Engineer: The site on this DUF433 domain-containing protein is largely helical, with greasy side chains set among charges of both signs. How does a nanobody cover the one while pairing with the other?

The target sequence is: MQVVEPITHIRRDERGVAWIDDSNTKVIEVAMDHVAYGWNAQEIHAAHPHLSLGAIHAALSYYHDHKVQLDEQMERQLENYRKLRAEAPGQLKRESLEKRLGAK

The starting nanobody is: QVQLQESGGGLVQPGGSLRLSCAASGTISDLDFVGWYRQAPGKERELVASIIFRGGTYYAESVEGRFTISRDNVKNTLYLQMNSLKPEDTAMYYCRDVESDSWGQGTQVTVSS

A model of the two together, with the target as the first chain:
């Protein structure tokens, strides 16, 4: 008899949002780096040094198992950013979300 | 549907501080694209502060350095800490969840001696 080892590092809150460990980082943030930039786990780790490589690999595994749902979520987040930016032109100076979600 | 309820407004003297709260309920929102807006009498509604993806923050130039937006993911609550208040900050303040396009009913902030 083989025992199925549960996937670690990934928890879902009561809203169904997937989080990495008890960090303030969601799976979809790691997935966005992977999809938008083509980054591997080591490259993602360089941008998220507070996450272990094991946690990053777990997040990527979760992403690929839920790819349709998470890809749709990414598209909604870009649309939400565009809505917010349109309402506050010239005031969004700190970080370009379009670079992070849509940059190649 | 997300329901939003603001609180914490009131009458305060110039130079004073207030902290506004916006409690979210109903259909789940992760509060990743949320903001505080204000509308003074005779003026259009304007964005004051917002949180975007990964906790990035943006402030209107008129409030930068004085206001701080934050959220509590456990309580599903958005906050606006307003310091060094000026009479020009007098307005009805609203919170908004961009994803659902939901607005609260507003809380009045009046800065007057």
């Amino acid at each position: 008899m083989q025992v199925v080892e549960p996937i670690t590092h990934i928890r879902r809150d009561e809203r169904g949002v997937a989080w990495i460990d008890d960090s303030n980082t969601k799976v979809i943030e790691v997935a966005m780096d992977h999809v938008a930039y083509g980054w591997n786990a080591q490259e993602i780790h360089a941008a998220h040094p507070h996450l272990s490589l094991g946690a990053i690999h777990a997040a990527l595994s979760y992403y690929h198992d839920h790819k349709v749902q998470l890809d749709e979520q990414m598209e909604r987040q870009l649309e939400n950013y565009r809505k917010l930016r349109a309402e506050a032109p010239g005031q969004l100076k700190r970080e370009s979300l379009e670079k992070r979600l849509g940059a190649k | 549907q997300v329901q939003l309820q603001e609180s914490g407004g009131g009458l305060v003297q110039p130079g004073g501080s207030l902290r506004l709260s916006c409690a979210a309920s109903g259909t789940i929102s992760d509060l990743d694209f949320v903001g505080w807006y204000r509308q003074a009498p005779g003026k259009e509604r304007e964005l004051v502060a917002s949180i975007i993806f990964r906790g990035g923050t943006y402030y209107a130039e008129s409030v930068e350095g004085r206001f701080t937006i934050s959220r509590d993911n456990v309580k599903n609550t958005l906050y606006l800490q307003m310091n060094s208040l000026k009479p020009e900050d007098t307005a009805m303040y609203y919170c908004r969840d961009v994803e659902s396009d939901s607005w609260g009913q507003g809380t009045q902030v009046t800065v007057s001696s």

Analyst: Every structure and outcome here is computed, and none is measured. Numbering runs sequentially along each chain, not by an antibody scheme, and swaps always refer to the binder. At the start, binder F33 and V98 lie against the helix bearing target N80, while CDR2 reaches target M32, L92 and L97. Binder D30 and D32 pair with target K26, binder R96 with target E87, and binder E99 with target R76.

Engineer: What does D32T+Y59S do?

Analyst: It is disfavored by the calculation, with no reliable pose. Threonine cannot reproduce the CDR1 salt bridge to target K26, whereas Y59 in CDR2 only grazes target Q91. The lost charge is the likelier cause, though it isn't isolated.

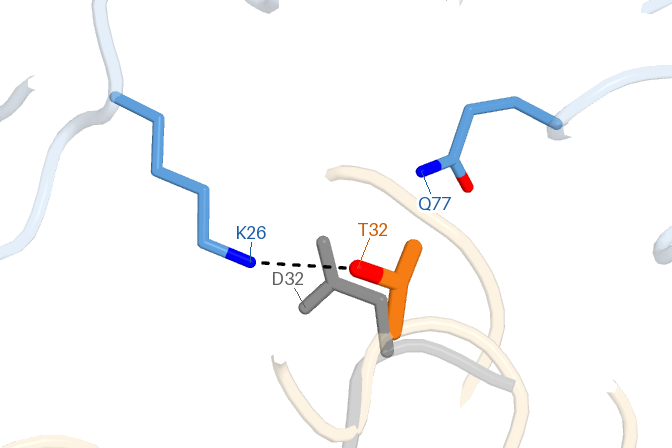
D32T near target K26 and Q77, with the old side chain gray, the new one orange and target residues blue. Here and below, any dashes link polar atoms that lie close in one sampled model; the text counts only contacts that most of the models share.

Engineer: And F53L+R54K, both in CDR2?

Analyst: That comes out about level in the prediction. The pose shifts, and leucine only brushes target M32 and L97, where phenylalanine packed. Lysine forms a salt bridge with target E29, perhaps compensating. The starting design stays.

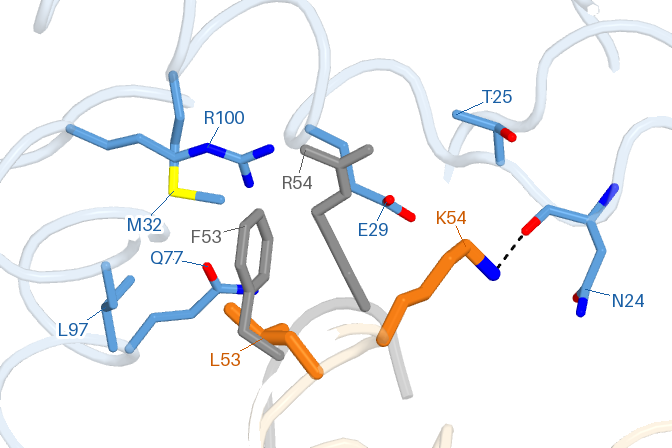
F53L and R54K near target N24, E29, M32 and L97.

Engineer: How about D32N+S50E+R54I?

Analyst: It is a poorer predicted binder, and the model cannot place it confidently. Asparagine removes a charge facing target K26, glutamate adds one beside greasy target L84, and isoleucine offers target E29 nothing polar. Any of these could matter.

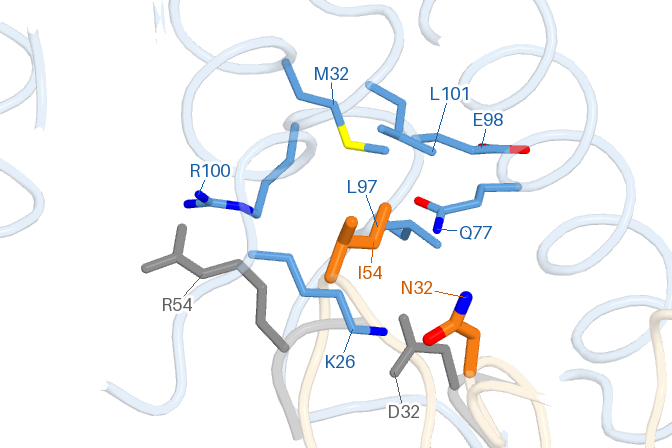
R54I and D32N, laid onto the earlier design's pose, near target K26, M32 and R100.

Engineer: What about F33W+Y58F+E99D, with a swap in each CDR?

Analyst: This variant comes out ahead in the prediction and becomes the best design so far. Tryptophan keeps the packing on target Q77, N80 and Y81, extends to L84 and L101, and hydrogen-bonds to Q77, which phenylalanine cannot do. Binder D99 keeps the bridge to target R76 and adds a hydrogen bond to N80. Binder F58 still covers target L92. The credit can't be divided.

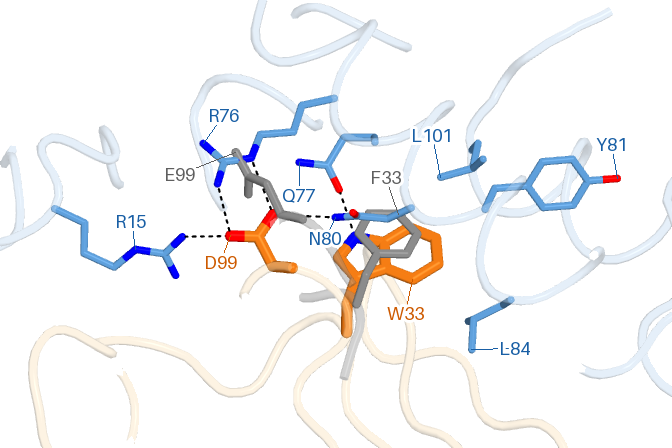
F33W and E99D near target R76, Q77, N80 and Y81.

Engineer: From there, W33F+F53L+D99E?

Analyst: The calculation disfavors it and finds no dependable pose. The two reversions remove the side chains that hydrogen-bond to target Q77 and N80, and leucine offers target M32 less surface, so the losses may add up.

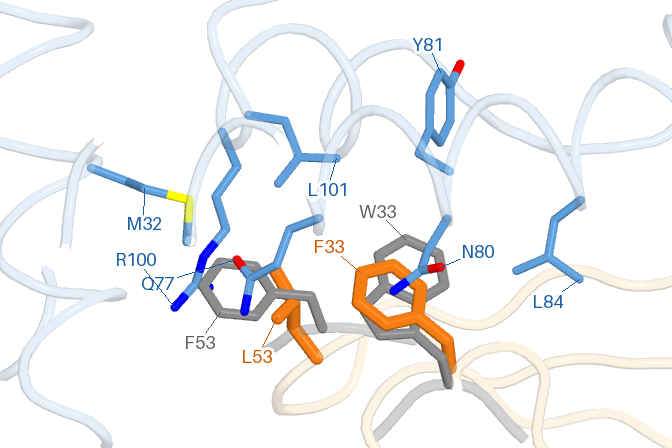
W33F and F53L near target M32, Q77, N80 and Y81.

Engineer: What happens with F53I+F58Y?

Analyst: It comes out behind in the prediction. Binder F53 spans target I28, E29, M32, Q77 and L101, but isoleucine reaches only M32. Tyrosine still covers target L92, so poor filling by the branched side chain seems the likelier cause.

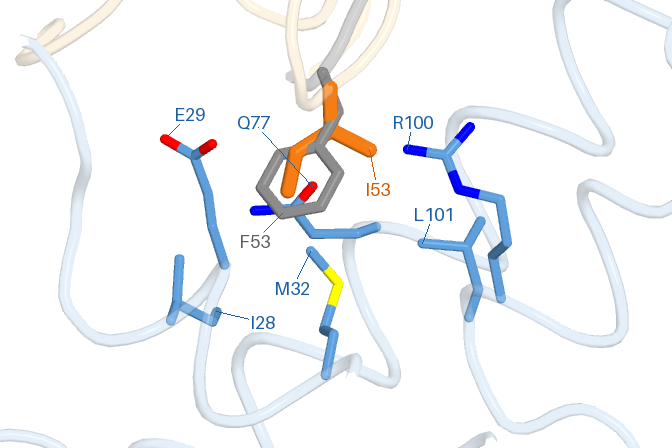
F53I near target I28, E29, M32 and L101.

Engineer: And F53D+R54H+D99T?

Analyst: That is predicted to be harmful. Binder D53 pairs with target K26, but abandons the hydrophobic patch and sits near negative E29. Histidine loses arginine's bridge to target D33, and threonine loses the one to target R76. The new polar contacts apparently don't repay those losses.

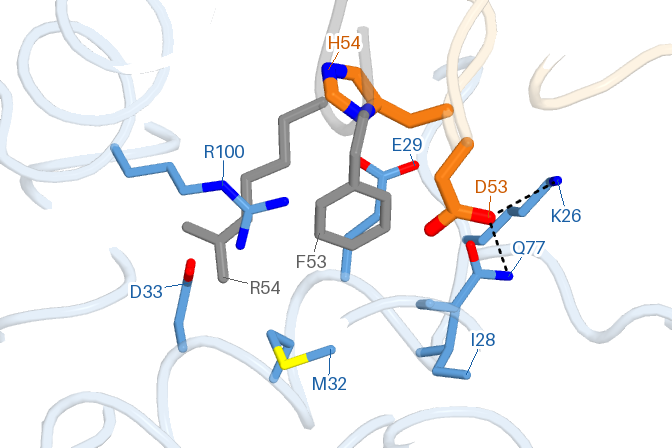
F53D and R54H near target K26, E29, M32 and D33.

Engineer: How does S50N+G55D fare in CDR2?

Analyst: It is favored by the calculation and becomes the best design so far. Asparagine reaches target L84, which serine no longer touches steadily. Position 55 has no stable contact before or after. Elsewhere, binder D30 gains a bridge to target R15 and binder R54 settles against target W19 and N24, so the benefit may be partly indirect.

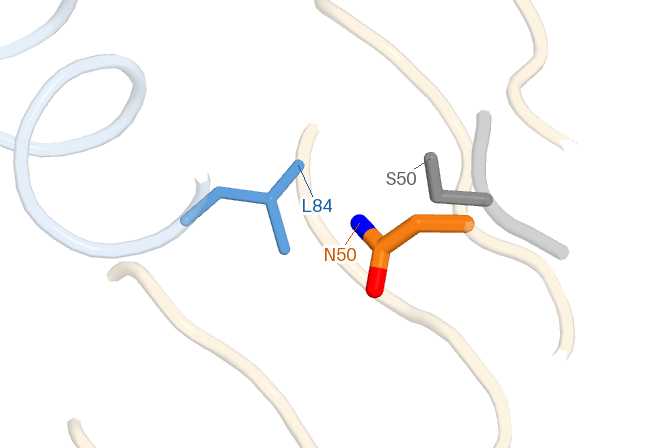
S50N near target L84.

Engineer: What about D32N+R54D?

Analyst: It is a far poorer predicted binder, without a credible pose. Binder R54 lies against target W19, hydrogen-bonds to N24 and pairs with E29. Aspartate is too short to do all that and has the opposite charge, while asparagine gives up the bridge to target K26.

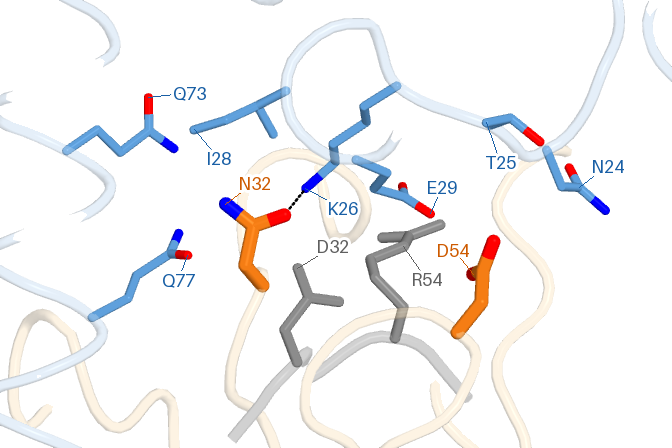
R54D and D32N near target N24, K26 and E29.

Engineer: And I28V+F58S+R96K?

Analyst: The calculation strongly disfavors it, and its placement is uncertain. Serine removes the ring covering target Q91 and L92. Lysine keeps the charge facing target E87 but changes the geometry. Binder I28 bonds to target R15 through its backbone, which valine could also do, making that swap the weakest suspect.

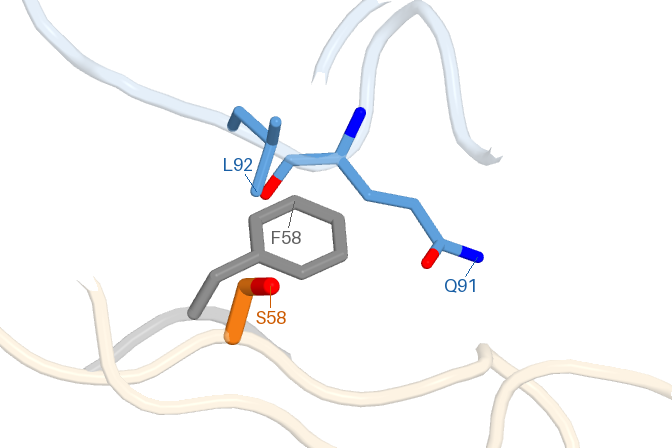
F58S near target Q91 and L92.

Engineer: What does I28P+W33Y+I52A give?

Analyst: It comes out behind in the prediction, with a shifted pose. Proline loses the backbone hydrogen bond to target R15. Tyrosine packs much like tryptophan but misses the bond to target Q77. Alanine lets go of target Y81 and L97, probably being too small.

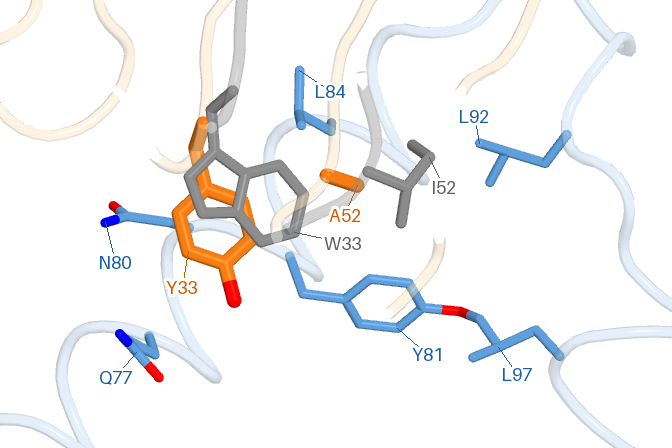
W33Y and I52A near target Q77, Y81, L84 and L97.

Engineer: How about two lysines, S29K+N50K?

Analyst: They are predicted to be very harmful, and no convincing pose emerges. Binder S29 grazes target R15, so lysine there may be repelled. At position 50, a long charged chain replaces a compact one against target L84, plausibly a poor fit.

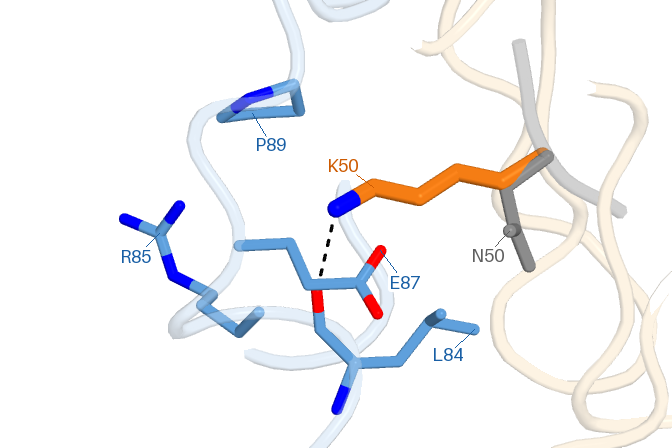
N50K near target L84, R85 and E87.

Engineer: And R54D+F58Y?

Analyst: That variant is a poorer predicted binder. Aspartate finds a bridge to target R100, but loses W19 and N24 and brings negative charge up to E29. Tyrosine adds a hydrogen bond to target Q91, apparently not enough to compensate.

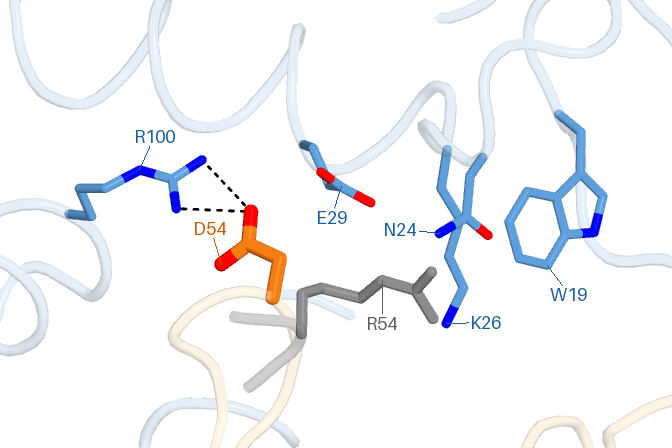
R54D near target W19, N24, E29 and R100.

Engineer: What happens with D30Q+F53L?

Analyst: The pair is predicted to be harmless, with no clear gain, so it isn't kept. Glutamine trades bridges to target R15 and K26 for a hydrogen bond to K26. Leucine still packs on target M32 and Q77. A new bridge from binder D55 to target R100 may offset the losses.

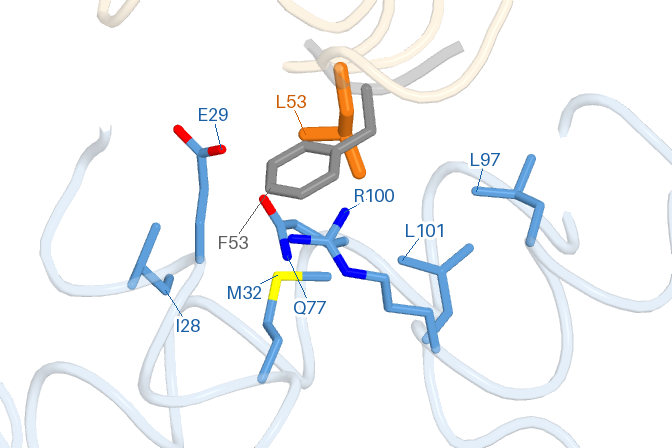
F53L near target E29, M32, Q77 and L97.

Engineer: What about I28Y+S29D+F58S?

Analyst: It comes out far behind in the prediction, with no trustworthy pose. The CDR1 swaps alter the stretch beside target R15, and serine again strips away the ring on target L92. Both variants containing F58S fare very poorly, which implicates it without isolating it.

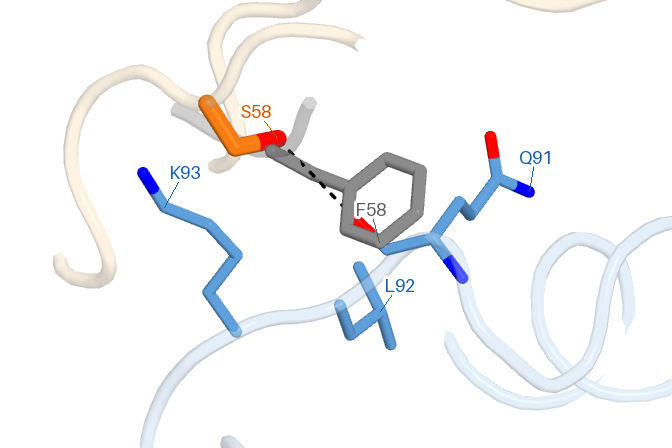
F58S near target Q91, L92 and K93.

Engineer: And V34A+I52L?

Analyst: It is a far better predicted binder and becomes the best design so far. The direct contacts don't explain a gain so large: position 34 has no steady target contact either way, and leucine keeps target L97 but loses Y81. The loops may seat differently, since framework L47 gains a backbone hydrogen bond to target Q91 and binder F53 regains target I28.

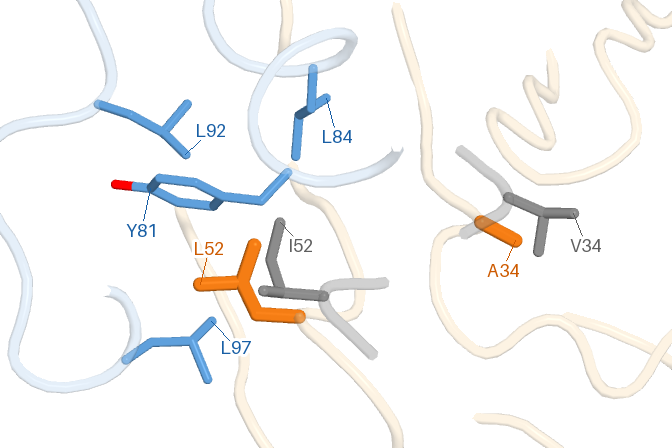
I52L and V34A near target Y81, L84, L92 and L97.

Engineer: Which design is best overall?

Analyst: That one, carrying F33W+V34A+S50N+I52L+G55D+Y58F+E99D. The calculation favors it by a wide margin over the start, and its modelled interface is confident.

Its sequence is: QVQLQESGGGLVQPGGSLRLSCAASGTISDLDWAGWYRQAPGKERELVANILFRDGTFYAESVEGRFTISRDNVKNTLYLQMNSLKPEDTAMYYCRDVDSDSWGQGTQVTVSS

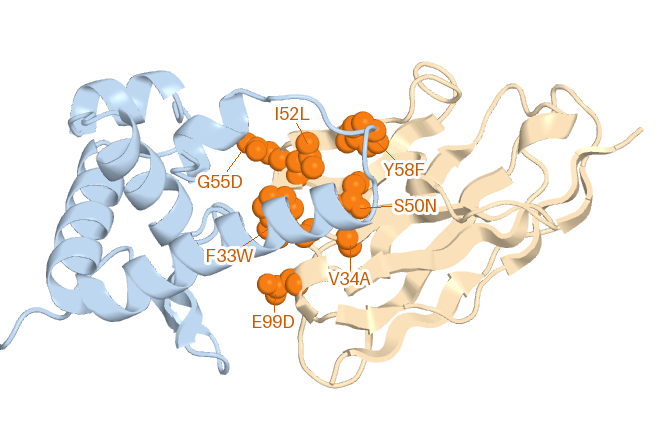
The whole final complex, with the target pale blue, the binder pale orange and side chains that differ from the start as orange spheres.

Engineer: So what does this target want from a binder?

Analyst: The predictions favor a hydrophobic core: tryptophan at binder position 33 against target Q77, N80 and Y81, leucine at 52 on target L97, and phenylalanine at 58 over target L92. Position 53 suits phenylalanine against target M32, with leucine sometimes tolerated. Compact residues are favored at 34 and 50.

Around that core, they favor acids at binder 32 and 99 for target K26 and R76, and positive side chains at 54 and 96 for target E29 and E87. The charge at binder 30 appears more negotiable.

They disfavor variants that neutralize binder 32, put an acid at 53 or 54, place a charge at 50, or shrink 52 to alanine or 58 to serine. Since every swap comes with others, each preference remains an inference.